The target was the bacterial transcriptional regulatory protein CusR.

Target sequence: MKILLVEDQKMASEYIAKGLRENDFVVDVAGNGIDGLHYLLTTDYDLAILDVMLPGIDGWKIIEMARQAGKQTPIMFLPRGMTWRTGFTASNWARKTI

Starting binder sequence: MSEREKRKKEIKKELKKMKASIDEFFERYPFNKSEKIIFRIFMVLVRLVEELLKDDDPPEEIIETLLELLSSFYDYFQEVFKKKRSQ

Computed backbone of the complex, before any changes:
């Protein structure tokens, strides 16, 4: 299975990619939207994981261009530095770590 | 038990709950290729957190990123479950 990970946080993206590769995934990592789009247009992936707000070009534009080029790769958005489950990271996490 | 160990225990407990919920639903409904791939990735991310928690002083930034990812995957599956139940 071949995965594209588009994430600008280098330490986290490298750790995730290493873990996936150790579990029989082939992983390409792009640190920005322009490189991510290039990979997506030139390689067939089983899944792409994209940060919504990337340096260069945003994730929504990447999807639009990929679909216009006929790529039907499933795309999972990654929330950028956001704690959408506020009770898990903002309130519950902080209480438990203090 | 130290505050750090209490935190690790809570994270492990939450991960176990998320896994059990998704495993149960995955056994009951047919899933397409991308849903199955996302599930496999979710399980790897869970194991990555568990490995980091073996460290006495785990890298907080990486754990936070992984937990945000896991939460996003969990919410994705909750939406998938709603759609499959309503069919």
């Amino acid at each position: 299975m071949k995965i594209l990970l588009v994430e600008d946080q280098k330490m986290a993206s490298e750790y995730i990619a290493k873990g996936l590769r150790e579990n029989d995934f082939v992983v390409d990592v792009a640190g920005n939207g322009i490189d991510g789009l290039h990979y997506l247009l030139t390689t067939d992936y089983d899944l792409a994981i994209l940060d919504v707000m990337l340096p260069g070009i945003d994730g929504w534009k990447i999807i639009e261009m990929a679909r216009q080029a006929g790529k039907q790769t499933p795309i999972m958005f990654l929330p950028r530095g956001m704690t959408w489950r506020t009770g898990f990271t903002a309130s519950n996490w902080a209480r438990k770590t203090i | 038990m130290s505050e750090r160990e209490k935190r690790k225990k809570e994270i492990k407990k939450e991960l176990k709950k998320m896994k059990a919920s998704i495993d149960e639903f995955f056994e009951r409904y047919p899933f397409n290729k991308s849903e199955k791939i996302i599930f496999r990735i979710f399980m790897v991310l869970v194991r990555l957190v568990e490995e980091l928690l073996k460290d006495d002083d785990p890298p907080e930034e990486i754990i936070e990123t992984l937990l945000e990812l896991l939460s996003s995957f969990y919410d994705y599956f909750q939406e998938v479950f709603k759609k499959k139940r309503s069919q």

All structures and binding effects described here came from computation, not from measurement.

The first design, R47I+F73Y, appeared detrimental to predicted binding compared with the starting binder, which served as the reference until a design improved on it. On binder helix 2, isoleucine could not keep R47's hydrogen bond to target N23. On helix 3, Y73 retained target M76 and added L78, but the binder shifted, and neither substitution could be blamed alone.

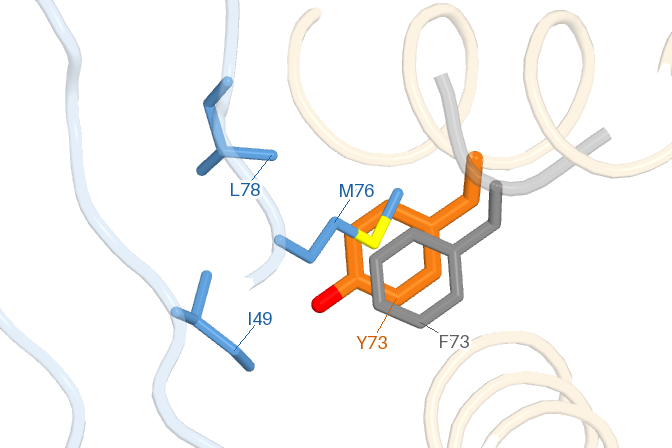
F73Y beside target I49, M76 and L78, with the old side chain gray, the new one orange and target residues blue. Only one of the repeated predictions is pictured each time, with dashes for its possible hydrogen bonds; the text goes by what most predictions agree on, which may be fewer bonds.

Computationally, the binder carrying I38L+R40S+L66M+Y76K bound less favorably than the reference. L38 added target M76 to its contact with L47, while M66 and K76 kept their predecessors' partners. The clearest loss was on helix 2, where R40 had rested against target M1 and F25 and the short serine only grazed F25.

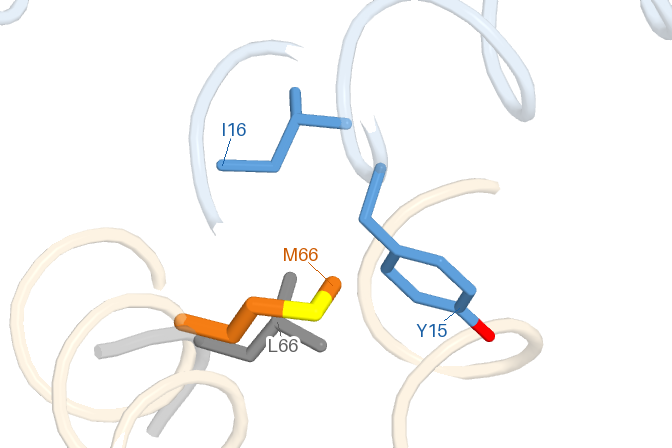
L66M with target Y15 and I16.

Against the target, the R40H+L52Q+I62E+L69S variant performed far worse than the reference in the prediction. No reliable placement of the binder emerged. Binder L52, I62 and L69 had covered target Y15, M11 and L78, so making them all polar probably removed much of the hydrophobic surface holding the complex together.

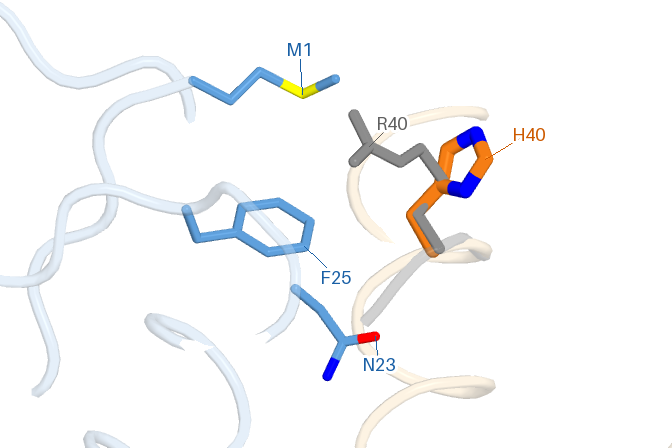
R40H laid onto the reference pose, with target M1, N23 and F25.

Given L52I+L66F, the variant was expected to fall short of the reference in binding. Both positions still touched target Y15, and F66 kept I16, but the backbone hydrogen bond from binder L48 to Y15 disappeared. The bulkier ring may have disturbed the fit around this tyrosine.

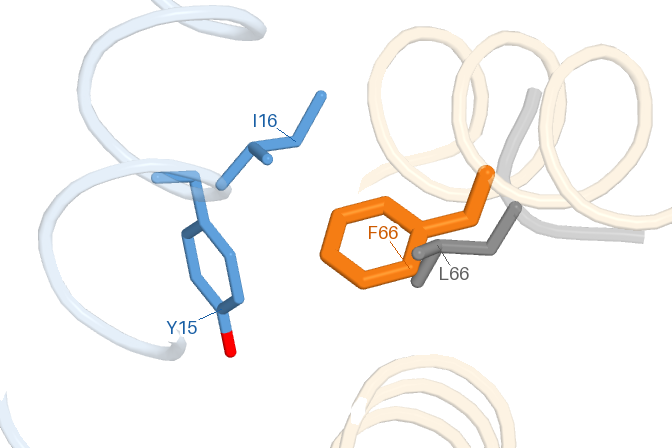
L66F with target Y15 and I16.

E64Y+F73W left the modelled interaction about as strong as in the reference. Binder E64 had lacked a steady partner, whereas Y64 lay against target W84, N92 and W93 and hydrogen-bonded to W93. W73 kept target M76, added I49 and bonded to the F77 backbone. However, the binder moved and lost its L48 bond to target Y15, perhaps cancelling the gains.

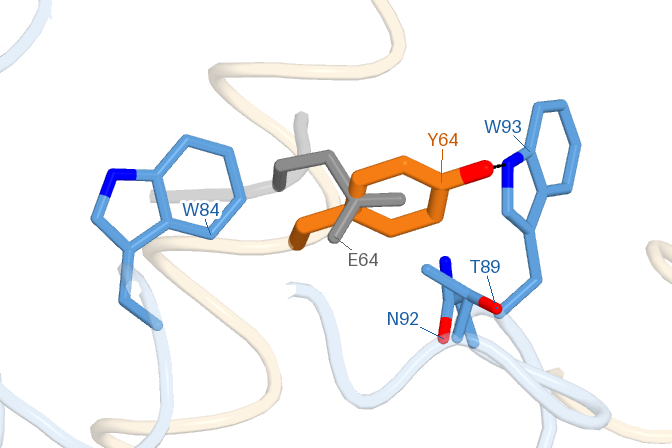
E64Y with target W84, T89, N92 and W93.

E14L+L52F+E64W+S72F appeared harmful to predicted binding. On helix 1, position 14 traded target F88 for W93 and T97. F52 stayed on target Y15, W64 found no lasting partner, and F72 spread from target P79 across M76, F77 and L78. The binder shifted, but the contacts did not explain the decline.

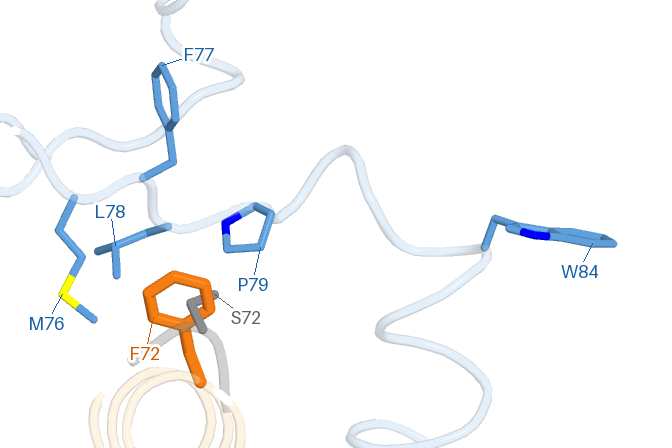
S72F with target M76, F77, L78, P79 and W84.

In the computation, the binder carrying R7W+K33I+L52Y+Y76F bound comparably to the reference. Unlike the arginine, W7 on helix 1 reached target F88, N92 and W93, and binder E14 and M18 picked up target W84. I33 had no steady contact, F76 kept target M76, and Y52 largely withdrew from target Y15. Extra contact with the target's C-terminal region brought no net benefit.

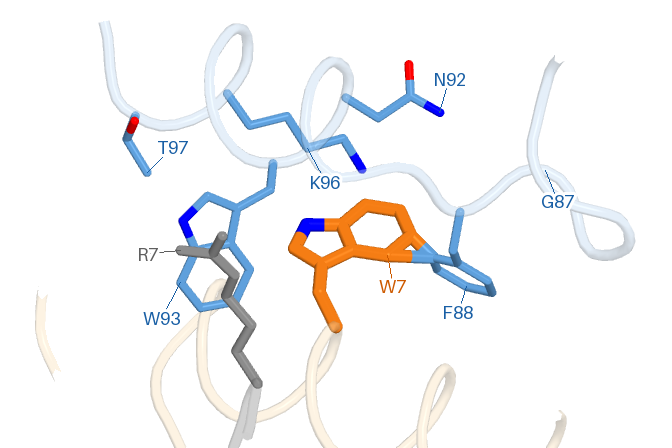
R7W with target G87, F88, N92, W93, K96 and T97.

The R7H+S34A+L52F+E64P variant was predicted to perform on par with the reference. H7 only brushed the target, A34 gave up a faint contact with target P74, F52 moved from target Y15 to W93, and P64 met target A94. Binder L48 lost its bond to Y15 and L66 left Y15 and I16, while binder P59 and E61 settled on Y15 and M11, possibly compensating.

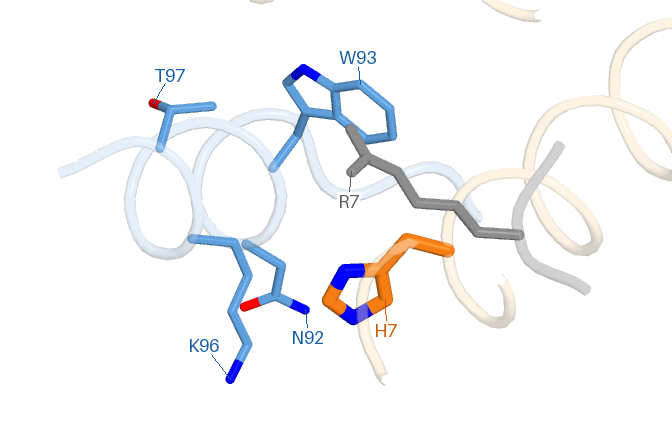
R7H with target N92, W93, K96 and T97.

With V44F+L48M, binding was expected to fall far short of the reference. Both sites on helix 2 faced the target helix spanning Y15 to N23. F44 kept target N23 but lost L20, and M48 exchanged G19 for I16 and lost the backbone bond to Y15. The binder shifted, and its L66 also left Y15. Small V44 had sat close to that helix, where a phenyl ring probably lacked room.

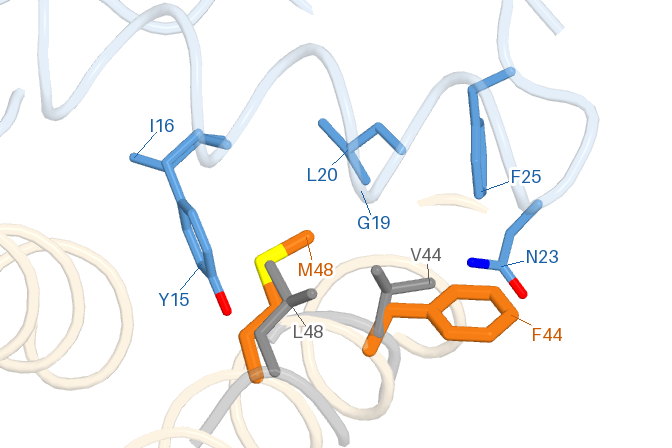
V44F+L48M with target Y15, I16, G19, L20, N23 and F25.

L48Q+E68R strengthened the predicted interaction, and this design became the reference. Q48 stayed against target Y15 and hydrogen-bonded to its backbone. On helix 3, E68 had only skimmed target P79, G81 and M82, whereas R68 formed a salt bridge with target D51 and leaned on W84. In the shifted pose, binder V44 gained target G19 and S72 gained L78. Either new polar link could have helped.

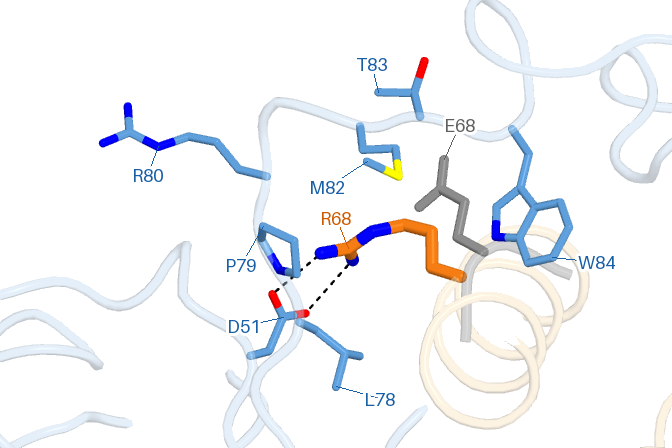
E68R with target D51, L78, P79, R80, M82, T83 and W84.

E14F+S34T+I37V+L52I appeared beneficial to predicted binding and was carried forward as the new reference. Position 14 moved from target W93 to an aromatic pairing with W84. T34, with its extra methyl group, sat more firmly on target P74, while V37 and I52 kept target M1 and Y15. As the pose adjusted, binder M18 and L67 left W93, but I11 reached target W84, I38 reached I98, and E10 formed a salt bridge with R85. The gain could not be assigned to one substitution.

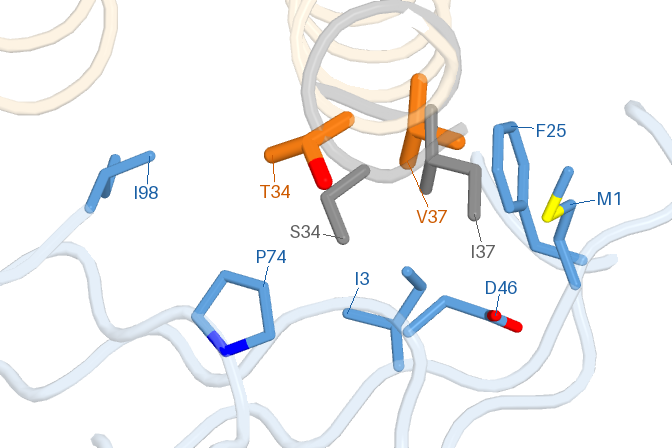
S34T+I37V with target M1, I3, F25, D46, P74 and I98.

Computationally, the binder carrying V37T+S71Q bound much like the reference, which was retained. Threonine, similar in shape to valine, still touched target M1. On helix 3, Q71 replaced the serine's hydrogen bond to the target W84 backbone with a contact to F88, suggesting that the bond was replaceable.

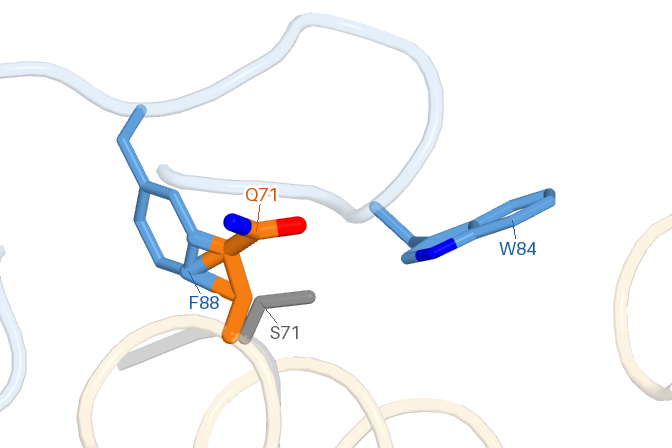
S71Q with target W84 and F88.

Against the target, the E64D+L67G variant was modelled as level with the reference. Position 64 remained marginal, and glycine gave up most of L67's contact with target W84. Binder I38 lost target I98, but binder V49 met W84 and E61 engaged target Q9 and the M11 backbone, which may have made up the difference.

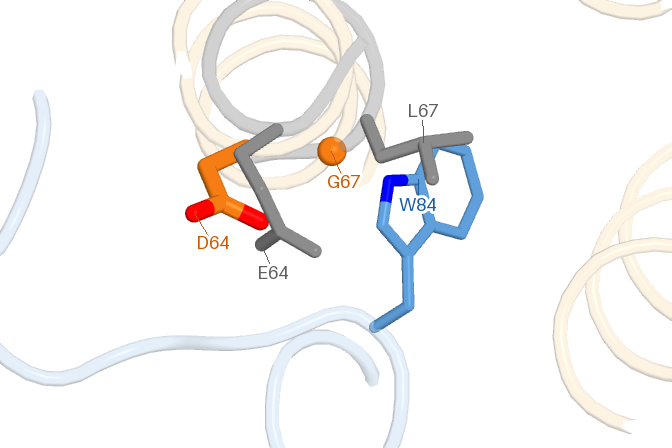
E64D+L67G with target W84.

Given E3P+S72V, the variant was expected to equal the reference in binding. Position 3 had no stable contact before or after. V72 nestled against target L78 and M82, where serine had made little contact, and binder E64 bonded to the target W84 backbone. Against this, binder E10 lost target R85 and I38 lost I98.

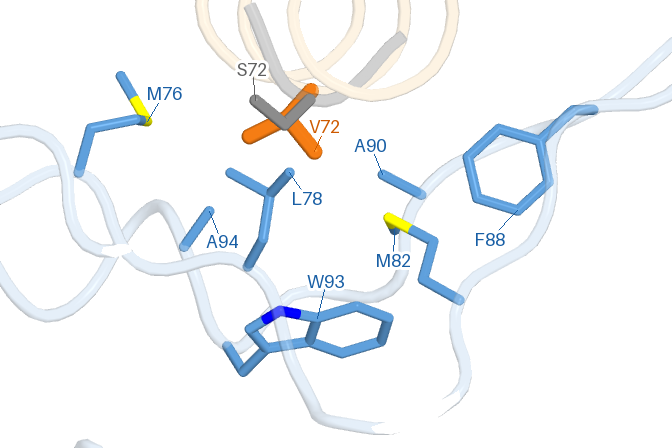
S72V with target M76, L78, M82, F88, A90, W93 and A94.

R7K+Q48I weakened the computed interaction. Neither residue at position 7 held the target steadily, which pointed to position 48. Isoleucine touched target Y15 and G19 but lost the glutamine's hydrogen bonding to Y15, and binder L66 slipped off that tyrosine. Polar anchoring seemed more useful here than added hydrophobic contact.

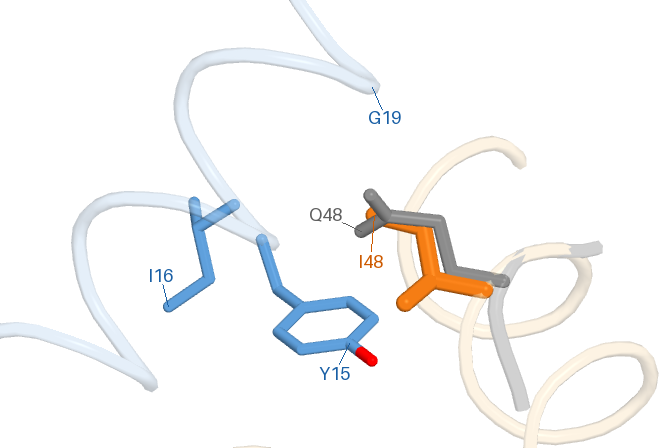
Q48I with target Y15, I16 and G19.

I41M+R68E appeared inconsequential for predicted binding. On helix 2, M41 kept target I3, L20 and F25 and added L47. Reversing the charge at position 68 swapped the salt bridge with target D51 for one with R80, while target R85 switched from binder E10 to E64. With both charges available nearby, arginine did not seem essential.

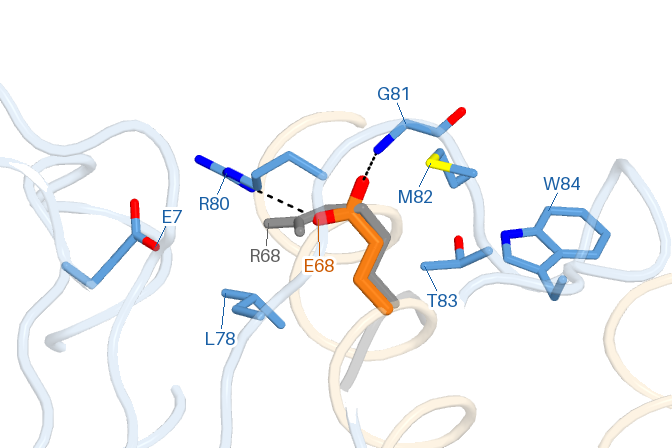
R68E with target E7, L78, R80, G81, M82, T83 and W84.

By computation, the binder carrying R40I+I62T+L66T+S72N bound unfavorably compared with the reference. I40 kept target F25 but lost the arginine's hydrogen bond to the N23 backbone. T62 let go of target M11, and T66 left Y15 and hardly reached I16. N72 settled against target M76, L78 and M82, but this probably could not offset the thinner hydrophobic cover on the target helix.

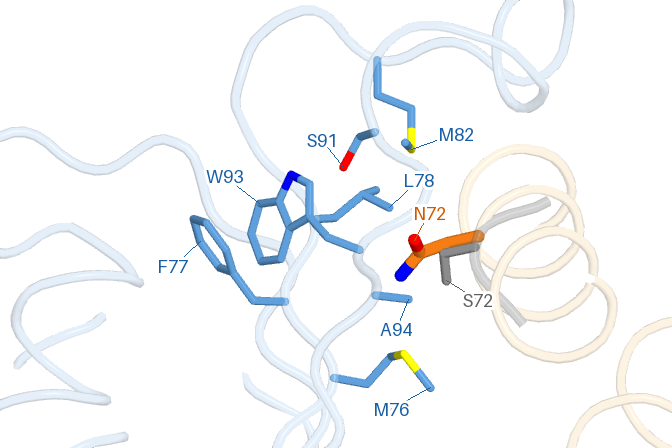
S72N with target M76, F77, L78, M82, S91, W93 and A94.

The R47E+P59A variant performed on par with the reference in the model. Glutamate dropped R47's hydrogen bond to target N23, and loop position 59 remained at the fringe of target M11. That bond therefore seemed to contribute little.

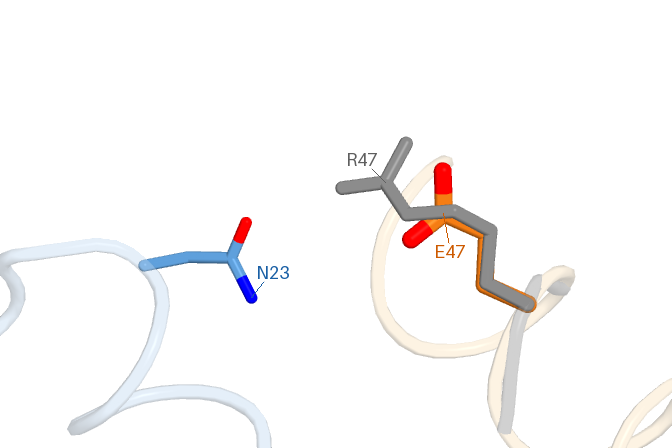
R47E with target N23.

Given R47N+L67I, the variant was expected to match the reference. Asparagine also failed to hold target N23, again without evident cost. I67 preserved the leucine's hydrophobic contact with target W84, and binder S72 gained target M76.

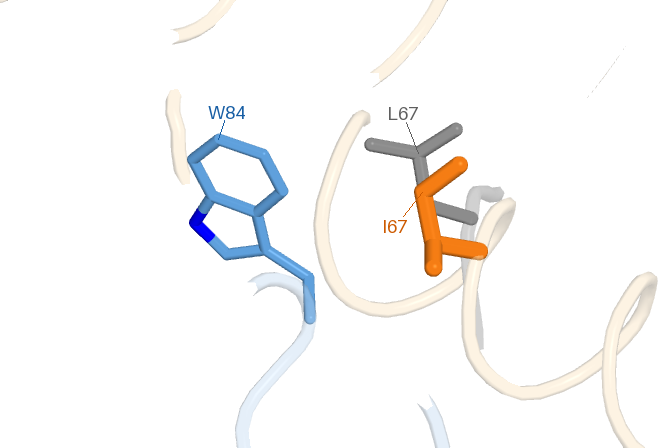
L67I with target W84.

The best design overall carried L48Q+E68R followed by E14F+S34T+I37V+L52I. It was predicted to bind better than the starting binder, with a confidently modelled interface.

Final binder sequence: MSEREKRKKEIKKFLKKMKASIDEFFERYPFNKTEKVIFRIFMVLVRQVEEILKDDDPPEEIIETLLRLLSSFYDYFQEVFKKKRSQ

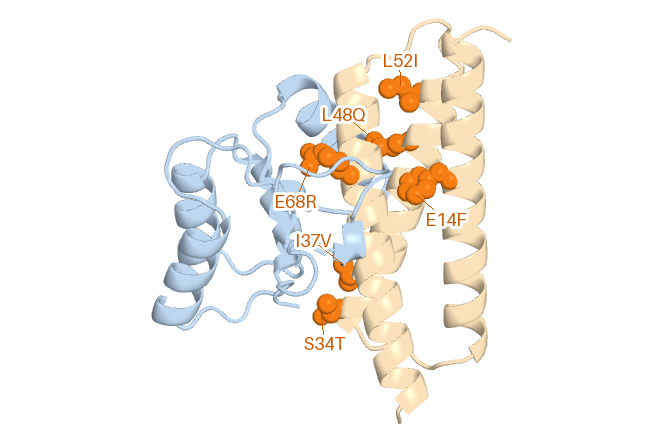
The final complex, with the target pale blue, the binder pale orange and side chains that differ from the start as orange spheres.

The predictions favored a binder whose helices 2 and 3 laid hydrophobic side chains over the target helix from M11 to N23 and the neighboring strands. Binder I52, I62 and L66 surrounded target Y15, best accompanied by a hydrogen-bonding glutamine at 48. Compact V44 fitted against target G19 and L20, and isoleucine or methionine at 41 covered I3, L20 and F25. Binder I38, L69, F73 and Y76 covered target L47, L78, I49 and M76. At the edges, the preferred design had arginine at 40 beside target F25, threonine at 34 on P74, phenylalanine at 14 on W84, and a charged residue at 68, where either sign found a partner.

The predictions disfavored designs with bulk at binder 44, polar residues across 52, 62 and 69, isoleucine or methionine at 48, or replacements for R40 or L66, although these substitutions were always tested alongside others. Positions 47, 64, 67 and 71 were more forgiving, and extra aromatic contact around target W93 brought no predicted gain.